Q: The target is a TetR family transcriptional regulator from Mycobacteriaceae.

Target sequence: MAGGELDSKVERDLRSTIYAWLAFTVEMCRQRLTDPSIDAEYVAGACAHALLDALGRVPGIPKALADAIADR

Starting nanobody sequence: QVQLQESGGGLVQPGGSLRLSCAASGRISSISITSWFRQAPGKEREFVATATFAVGLTFYADSVQGRFTVSRDNAKNTVYLQMNSLKPEDTAVYYCAIDAPDELLRITEYWGQGTQVTVSS

The two are predicted to dock like this:
């Protein structure tokens, strides 16, 4: 899965996933502003795991990135 | 309003190195996405790298993997692109872009104006 058009598709999927994660994370922060009883440590963990899990499911991710995700 | 300014471009011989800087005029949320793009004359802009510093993950275009590295200095509100083993095909204007929530928690995209990198004998 290297070079050419396939790299462009993988890049698009990775970037889309990361942008969706940014939106998810911002919404979690907004929820805490509305409800202070929501635990900050829970939110931080949920957001980090959401990114790692979503990235791990993208077909054709670069090996270096896959290895970095596995080490988390 | 946050503004980005790239610097560090220039003329370098093949095999050489350059470090580009992307300086932000104000604070950028730690939950941000930094990307580098480049555009050579007559070509479409192409992806170079994307980093999520809050999670510590970065990925690169195949053409630069192993040669380029993204890093950040939070104290200086600056992101870097270290470019090693440069090739003539790396010649382009390099742009940084940052996506981050603003003070109203609206995701905002910031772009720099670009810095020229020329790799030639």
């Amino acid at each position: 899965m290297a070079g050419g058009e396939l790299d462009s598709k993988v890049e698009r999927d990775l970037r889309s996933t990361i942008y969706a994660w940014l939106a998810f994370t911002v919404e979690m922060c907004r929820q805490r502003l509305t409800d202070p009883s929501i635990d900050a440590e829970y939110v931080a963990g949920a957001c980090a795991h959401a990114l790692l899990d979503a990235l791990g499911r993208v077909p054709g991710i670069p090996k270096a990135l896959a290895d970095a995700i596995a080490d988390r | 309003q946050v503004q980005l300014q790239e610097s560090g471009g220039g003329l370098v011989q093949p095999g050489g190195s350059l470090r580009l800087s992307c300086a932000a005029s104000g604070r950028i949320s730690s939950i941000s996405i930094t990307s580098w793009f480049r555009q050579a004359p007559g070509k479409e802009r192409e992806f170079v790298a994307t980093a999520t510093f809050a999670v510590g993950l970065t990925f690169y275009a195949d053409s630069v993997q192993g040669r380029f590295t993204v890093s950040r200095d939070n104290a200086k509100n600056t992101v870097y692109l270290q470019m090693n083993s440069l090739k003539p095909e790396d010649t382009a204007v390099y742009y940084c872009a940052i996506d981050a929530p603003d003070e109203l928690l609206r995701i905002t995209e910031y772009w720099g104006q670009g810095t020229q990198v020329t790799v030639s004998s």

A: Every structure and outcome here is computed rather than measured, with each effect judged by comparing how predicted interfaces score.

Q: What happens with T52→I and D99→R in the binder?

A: T52, in CDR2, rests against target L51, while D99, in CDR3, touches and hydrogen-bonds to target Y19. Predicted affinity rises, and this becomes the running best. I52 reaches target I18 and W21 as well as L51, and R99 lies along target Y19 and L22. Both probably suit this largely nonpolar helical surface, though their contributions cannot be separated.

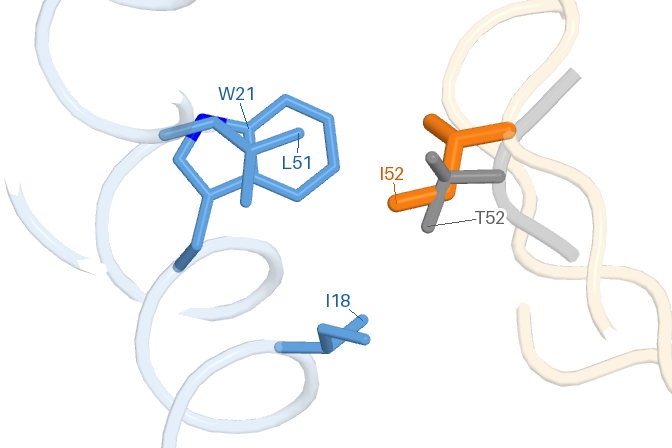
T52→I beside target I18, W21 and L51, with the old side chain gray, the new one orange and target residues blue. Here and below, any dashes link polar atoms that lie close in one sampled model; the text goes by what most predictions agree on, which may be fewer bonds.

Q: What about I52→V, F53→G, A100→G and R106→E?

A: I52 sits against target I18, W21 and L51, A100 grazes target L22, and F53 and R106 have no lasting contact. The design is far inferior by the score and is dropped. No reliable binding arrangement emerges. A shorter residue 52 may weaken the packing, and two new glycines may loosen the loops.

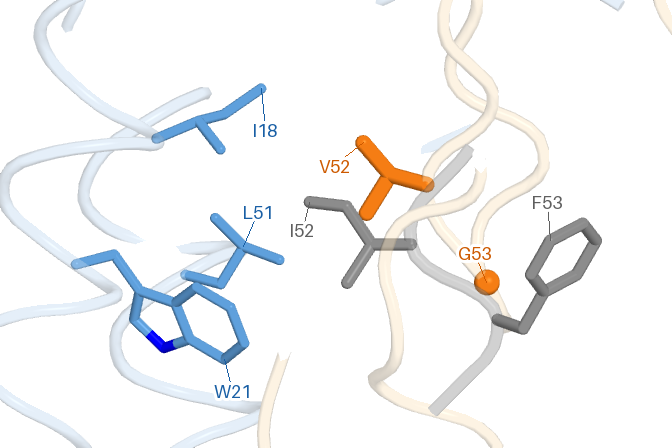
I52→V and F53→G, with target I18, W21 and L51.

Q: How do I33→V, F53→P, R106→E and T108→V fare?

A: Of these, only I33 in CDR1 steadily touches the target, at I18, Y19 and L22. The modelled interface improves, and all four substitutions carry forward. V33 keeps just target I18, E106 brushes target R30, and P53 and V108 make no steady contact. Nearby, binder A54 gains target W21 and binder L57 gains target A68. Proline may settle CDR2, and glutamate may suit the positive R30, but neither is tested alone.

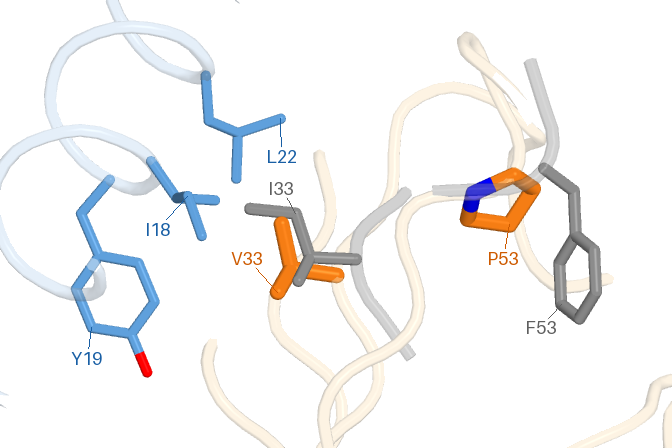
I33→V and F53→P, with target I18, Y19 and L22.

Q: And F59→W, R99→W, L105→I and E109→I?

A: F59 covers target L14, I18 and L65, and R99 lies along target Y19 and L22. L105 meets target R30 through packing and a backbone hydrogen bond, while E109 hydrogen-bonds to target Y19. Predicted affinity falls steeply, so the running best stands. The binder shifts: W59 keeps only target L65, I105 and I109 disengage, and framework residues F37 and F47 lose contacts. W99 spreads across target R15, I18, Y19 and L22, apparently without making up for those losses.

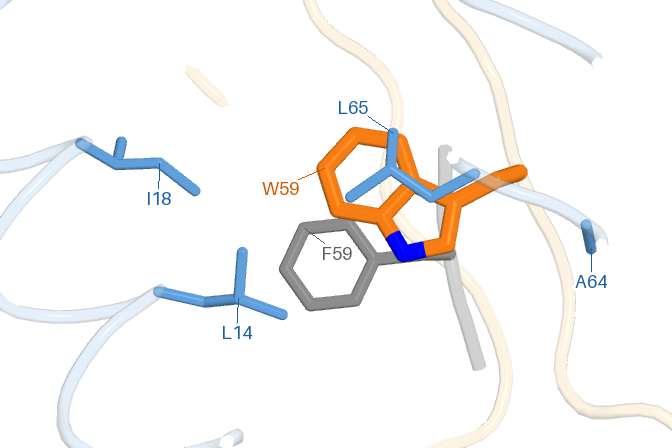
F59→W among target L14, I18, A64 and L65.

Q: What comes of V55→N, R99→S, L105→Y and E109→F?

A: V55 nestles against target A48 and L51, its backbone hydrogen-bonded to target R72. The other three hold target Y19, L22 and R30. The modelled interface deteriorates badly, and nothing is kept. The binder cannot be placed with confidence, so new contacts are unknown. Polar asparagine plausibly fits the greasy patch poorly, but three CDR3 contact residues change with it.

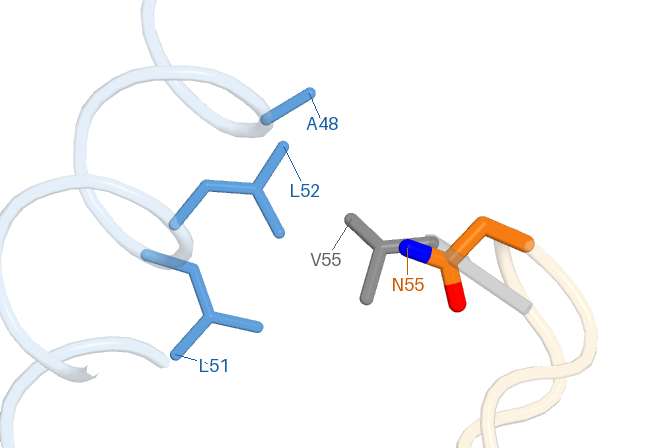
V55→N overlaid on the earlier design's pose, with target A48, L51 and L52.

Q: What do S35→G and I52→Y do?

A: S35 hydrogen-bonds to target R15, and I52 fills the space by target I18, W21 and L51. By the score this is far inferior to the running best, and it has no dependable pose. Glycine removes the bonding hydroxyl, and tyrosine may be too bulky for the site.

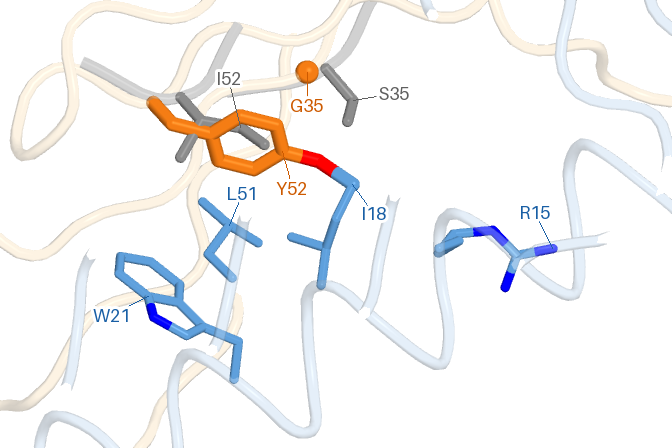
I52→Y and S35→G, with target R15, I18, W21 and L51.

Q: How about L105→K and E109→M?

A: L105 leans on target R30 and bonds to it through the backbone, while E109 hydrogen-bonds to target Y19. Predicted affinity falls, and the pair is set aside. K105 only skims R30, and M109 touches Y19 without the bond. Binder L104 takes over the backbone bond to R30, but a positive lysine near that arginine, or the lost bond to Y19, may cost more.

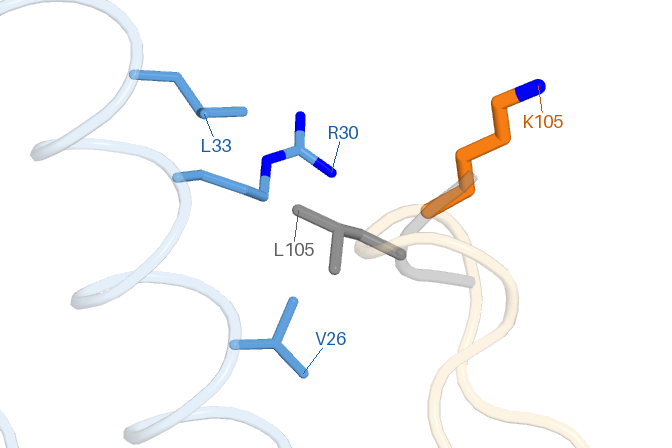
L105→K near target V26, R30 and L33.

Q: What follows from E106→Y and I107→Y?

A: E106 lightly touches target R30, whereas I107 sits among target L22, A23 and V26. The modelled interface deteriorates sharply, leaving the running best unchanged. With no trustworthy pose, the cause is uncertain. An aromatic ring may not fit where isoleucine lies close to the helix, and a negative charge near R30 also disappears.

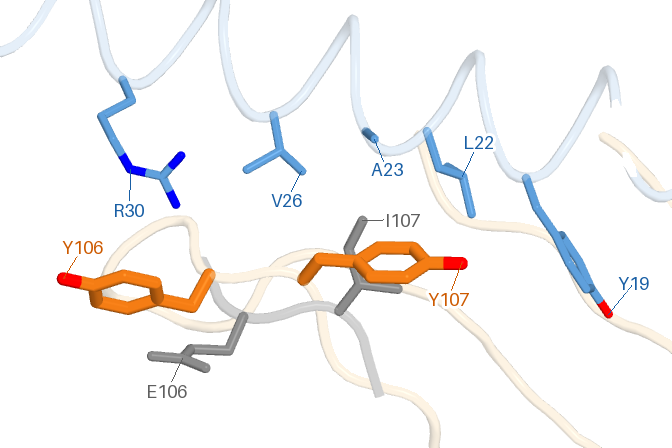
I107→Y and E106→Y, with target Y19, L22, A23, V26 and R30.

Q: What if V33→I and R99→D restore two starting residues?

A: V33 touches target I18, and R99 spans target Y19 and L22. The design is inferior by the score, so valine and arginine stay. I33 regains Y19 and L22, but D99 reaches only Y19, and binder E109 loses its hydrogen bond to that tyrosine. Arginine may offer both reach and a favorable charge near E109, although position 33 could also contribute.

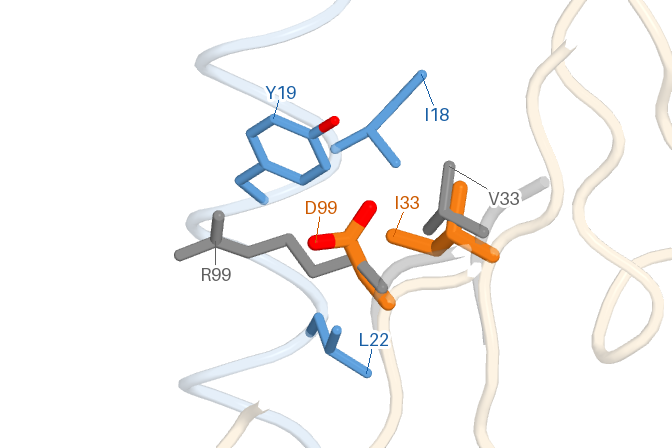
V33→I and R99→D, with target I18, Y19 and L22.

Q: And T50→S with R99→Q?

A: T50 hydrogen-bonds to target R15, and R99 rests on target Y19 and L22. There is a large fall in predicted affinity, and neither is retained. The binder moves, S50 loses its hold, and Q99 only brushes target R15, I18, Y19 and L22. CDR2 gives up contacts with target L14, W21 and A68, while binder R45 approaches target R15. Looser packing and charge repulsion probably both count.

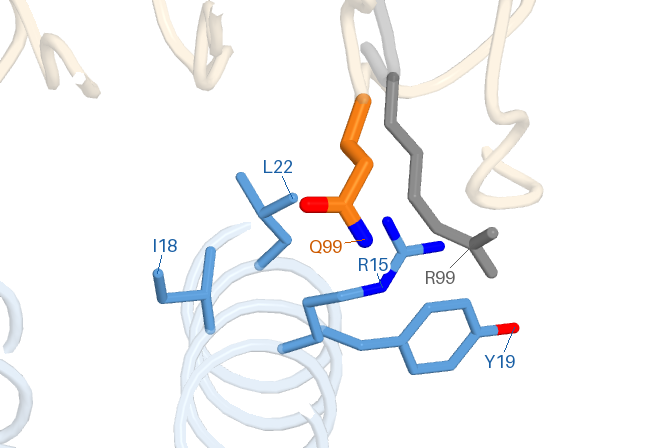
R99→Q beside target R15, I18, Y19 and L22.

Q: What is the effect of I52→R, V55→S, F59→R and I107→S?

A: All four lie on nonpolar target residues: I52 and V55 around L51, F59 on L14, I18 and L65, and I107 on L22, A23 and V26. The result is far inferior by the score and is discarded. No convincing complex is predicted, probably because charged and small polar side chains replace much of the hydrophobic contact surface.

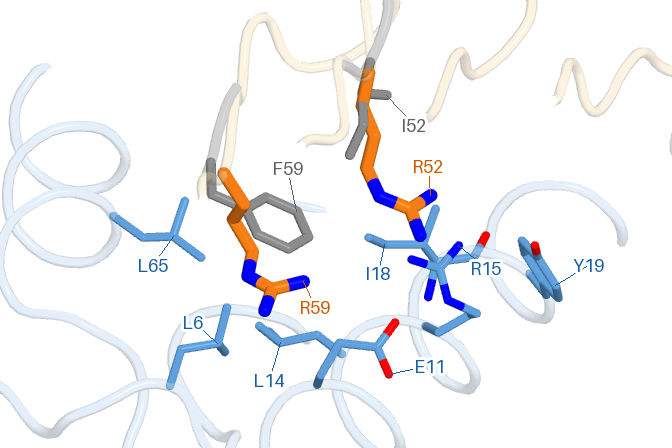
I52→R and F59→R overlaid on the earlier design's pose, with target residues including L14, R15, I18 and L65.

Q: How does I52→V do alongside A100→I?

A: I52 contacts target I18, W21 and L51, and A100 just reaches target L22. The modelled interface deteriorates, so the running best holds. V52 keeps I18 and W21 but loses L51, while I100 still only grazes L22. This suggests that the extra carbon at 52 is useful, whereas bulk at 100 adds no packing.

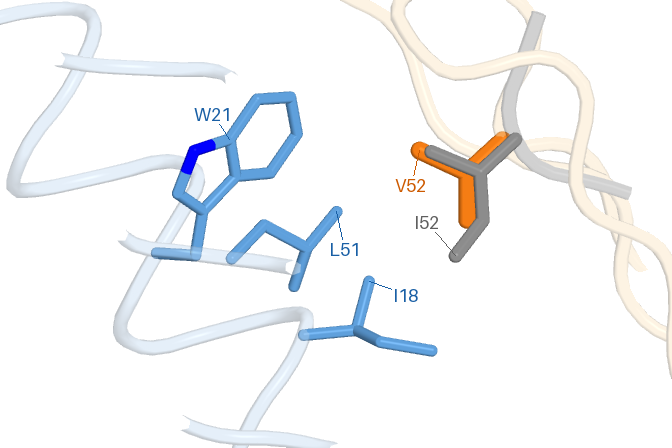
I52→V beside target I18, W21 and L51.

Q: What about G56→R and F59→W?

A: The backbone of G56 hydrogen-bonds to target R72, and F59 covers target L14, I18 and L65. Predicted affinity is about level, and the running best stays. In a shifted pose, R56 sits near the like-charged R72, and W59 retains I18 and L65. New packing of binder V33 on target L22 and binder L57 on target I69 may offset the repulsion and contacts lost elsewhere.

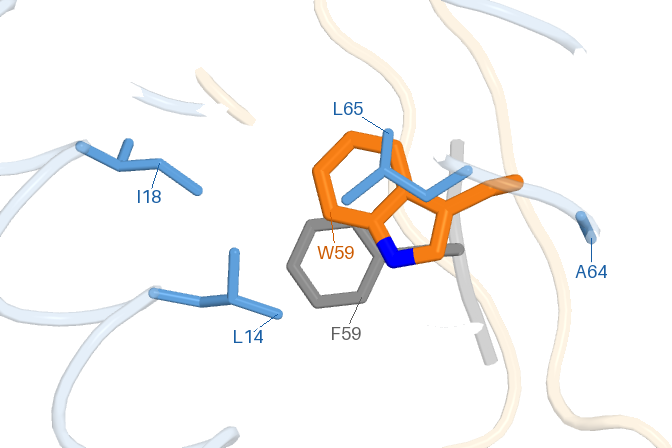
F59→W with target L14, I18, A64 and L65.

Q: What happens with A100→G and L104→N?

A: A100 grazes target L22, and L104 has no stable target contact. This design is superior by the score and becomes the running best. Neither new residue steadily touches the target, so direct contacts do not explain it. Binder V33 gains target L22 and binder V55 gains target L52, while binder I52 loses target W21. CDR3 may adjust and let the binder seat differently.

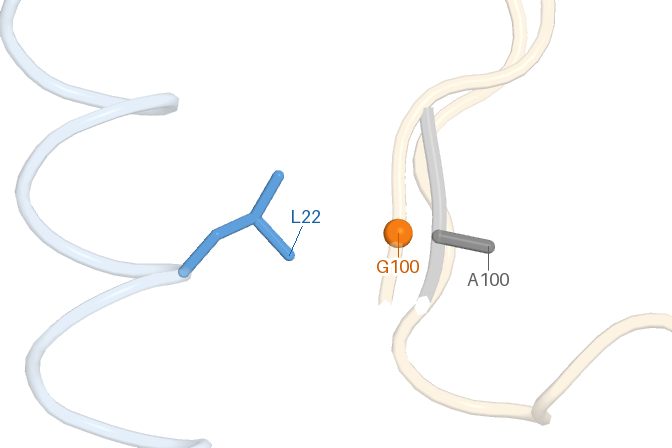
A100→G next to target L22.

Q: How do R99→V and E109→R compare with that?

A: R99 lies across target Y19 and L22, and E109 hydrogen-bonds to Y19. Predicted affinity falls a long way, and both substitutions are dropped. V99 and R109 preserve those same contacts, which leaves the result unexplained locally. The cost may lie farther off, where binder F47, I52 and A54 lose target E11, I18 and W21, respectively.

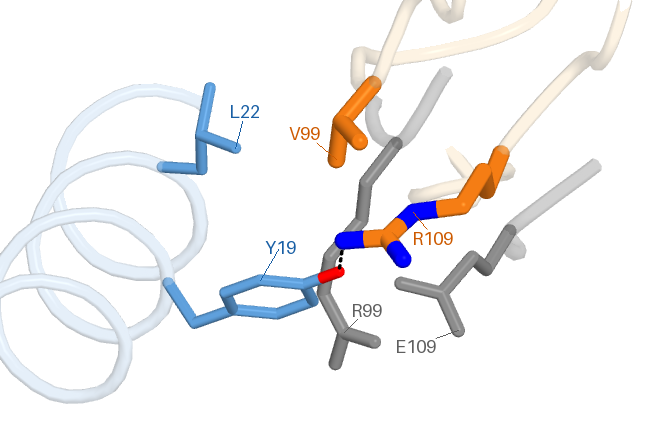
R99→V and E109→R, with target Y19 and L22.

Q: And I31→V with L57→G?

A: I31 touches target T25, and L57 touches target A68. The modelled interface deteriorates severely, and the running best remains. The binder's placement is too uncertain to read contacts. Removing the whole leucine side chain seems the more disruptive change, though trimming I31 may matter too.

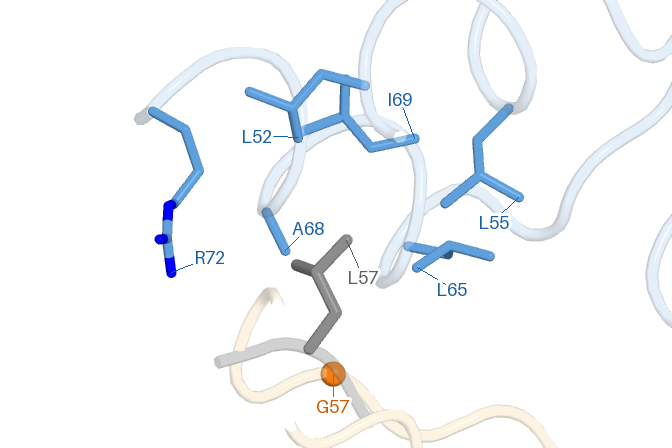
L57→G among target L52, L55, L65, A68, I69 and R72.

Q: What comes of V33→Y and L57→Y?

A: V33 meets target I18 and L22, and L57 meets target A68. The score marks this design as far inferior, so it is not kept. Both tyrosines retain those partners, but binder V55 loses target A48, binder F59 loses target L65, and binder E109 loses its bond to target Y19. The larger rings may prop other parts of the interface apart.

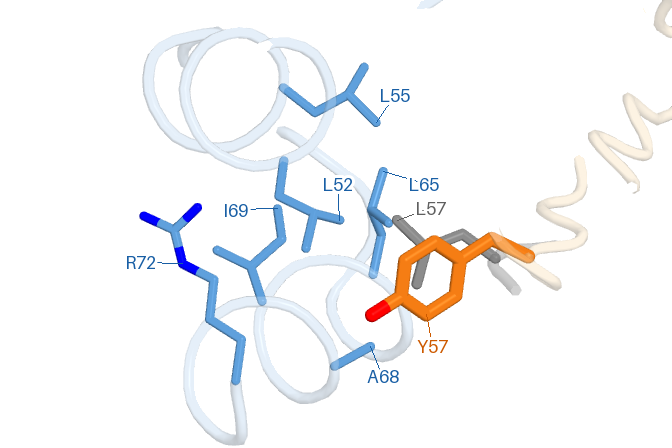
L57→Y among target L52, L55, L65, A68, I69 and R72.

Q: What do I52→L and R99→S do?

A: I52 bridges target I18 and L51, and R99 covers target Y19 and L22. Predicted affinity falls heavily, and the running best is unchanged. No pose is reliable. Leucine's different branching may fit poorly, or serine may be too short to replace arginine's packing.

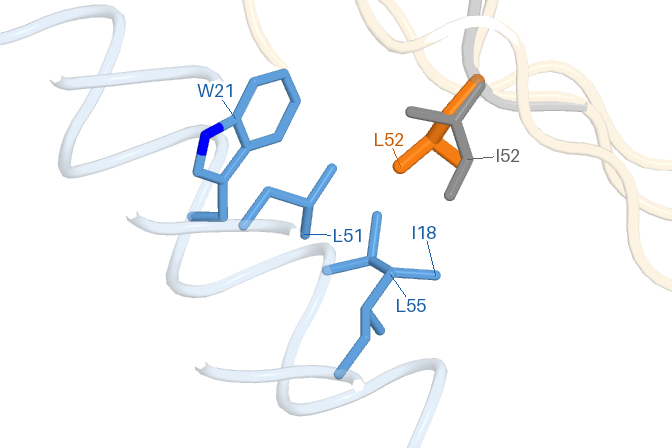
I52→L overlaid on the earlier design's pose, with target I18, W21, L51 and L55.

Q: Which design is best overall?

A: It carries I33→V, T52→I, F53→P, D99→R, A100→G, L104→N, R106→E and T108→V. It is far superior to the start by the score, and its interface is predicted with moderate confidence.

Its sequence: QVQLQESGGGLVQPGGSLRLSCAASGRISSISVTSWFRQAPGKEREFVATAIPAVGLTFYADSVQGRFTVSRDNAKNTVYLQMNSLKPEDTAVYYCAIRGPDENLEIVEYWGQGTQVTVSS

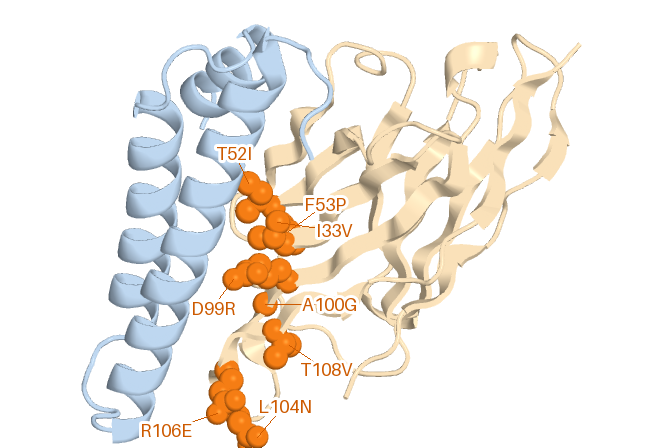
The final complex, with the target pale blue, the binder pale orange and side chains that differ from the start as orange spheres.

Q: What does this target want from a binder?

A: The predictions favor closely fitted nonpolar side chains along its helices. In CDR2, that means isoleucine at 52 against target I18 and L51, valine at 55 against target A48, L51 and L52, leucine at 57 on target A68, and an aromatic ring at 59 near target I18 and L65. Compact aliphatic residues at binder 33 and 107 cover the area around target L22.

In CDR3, they favor arginine at 99 lying over target Y19 and L22, glutamate at 109 hydrogen-bonding to Y19, and leucine at 105 beside target R30. Backbone hydrogen bonds to target R30 and R72 complete the modelled interface.

They generally disfavor stripping the hydrophobic positions or making them polar, putting tyrosine at 33, 52, 57 or 107, and replacing R99. Since every design changes several residues together, these preferences are inferred from combinations.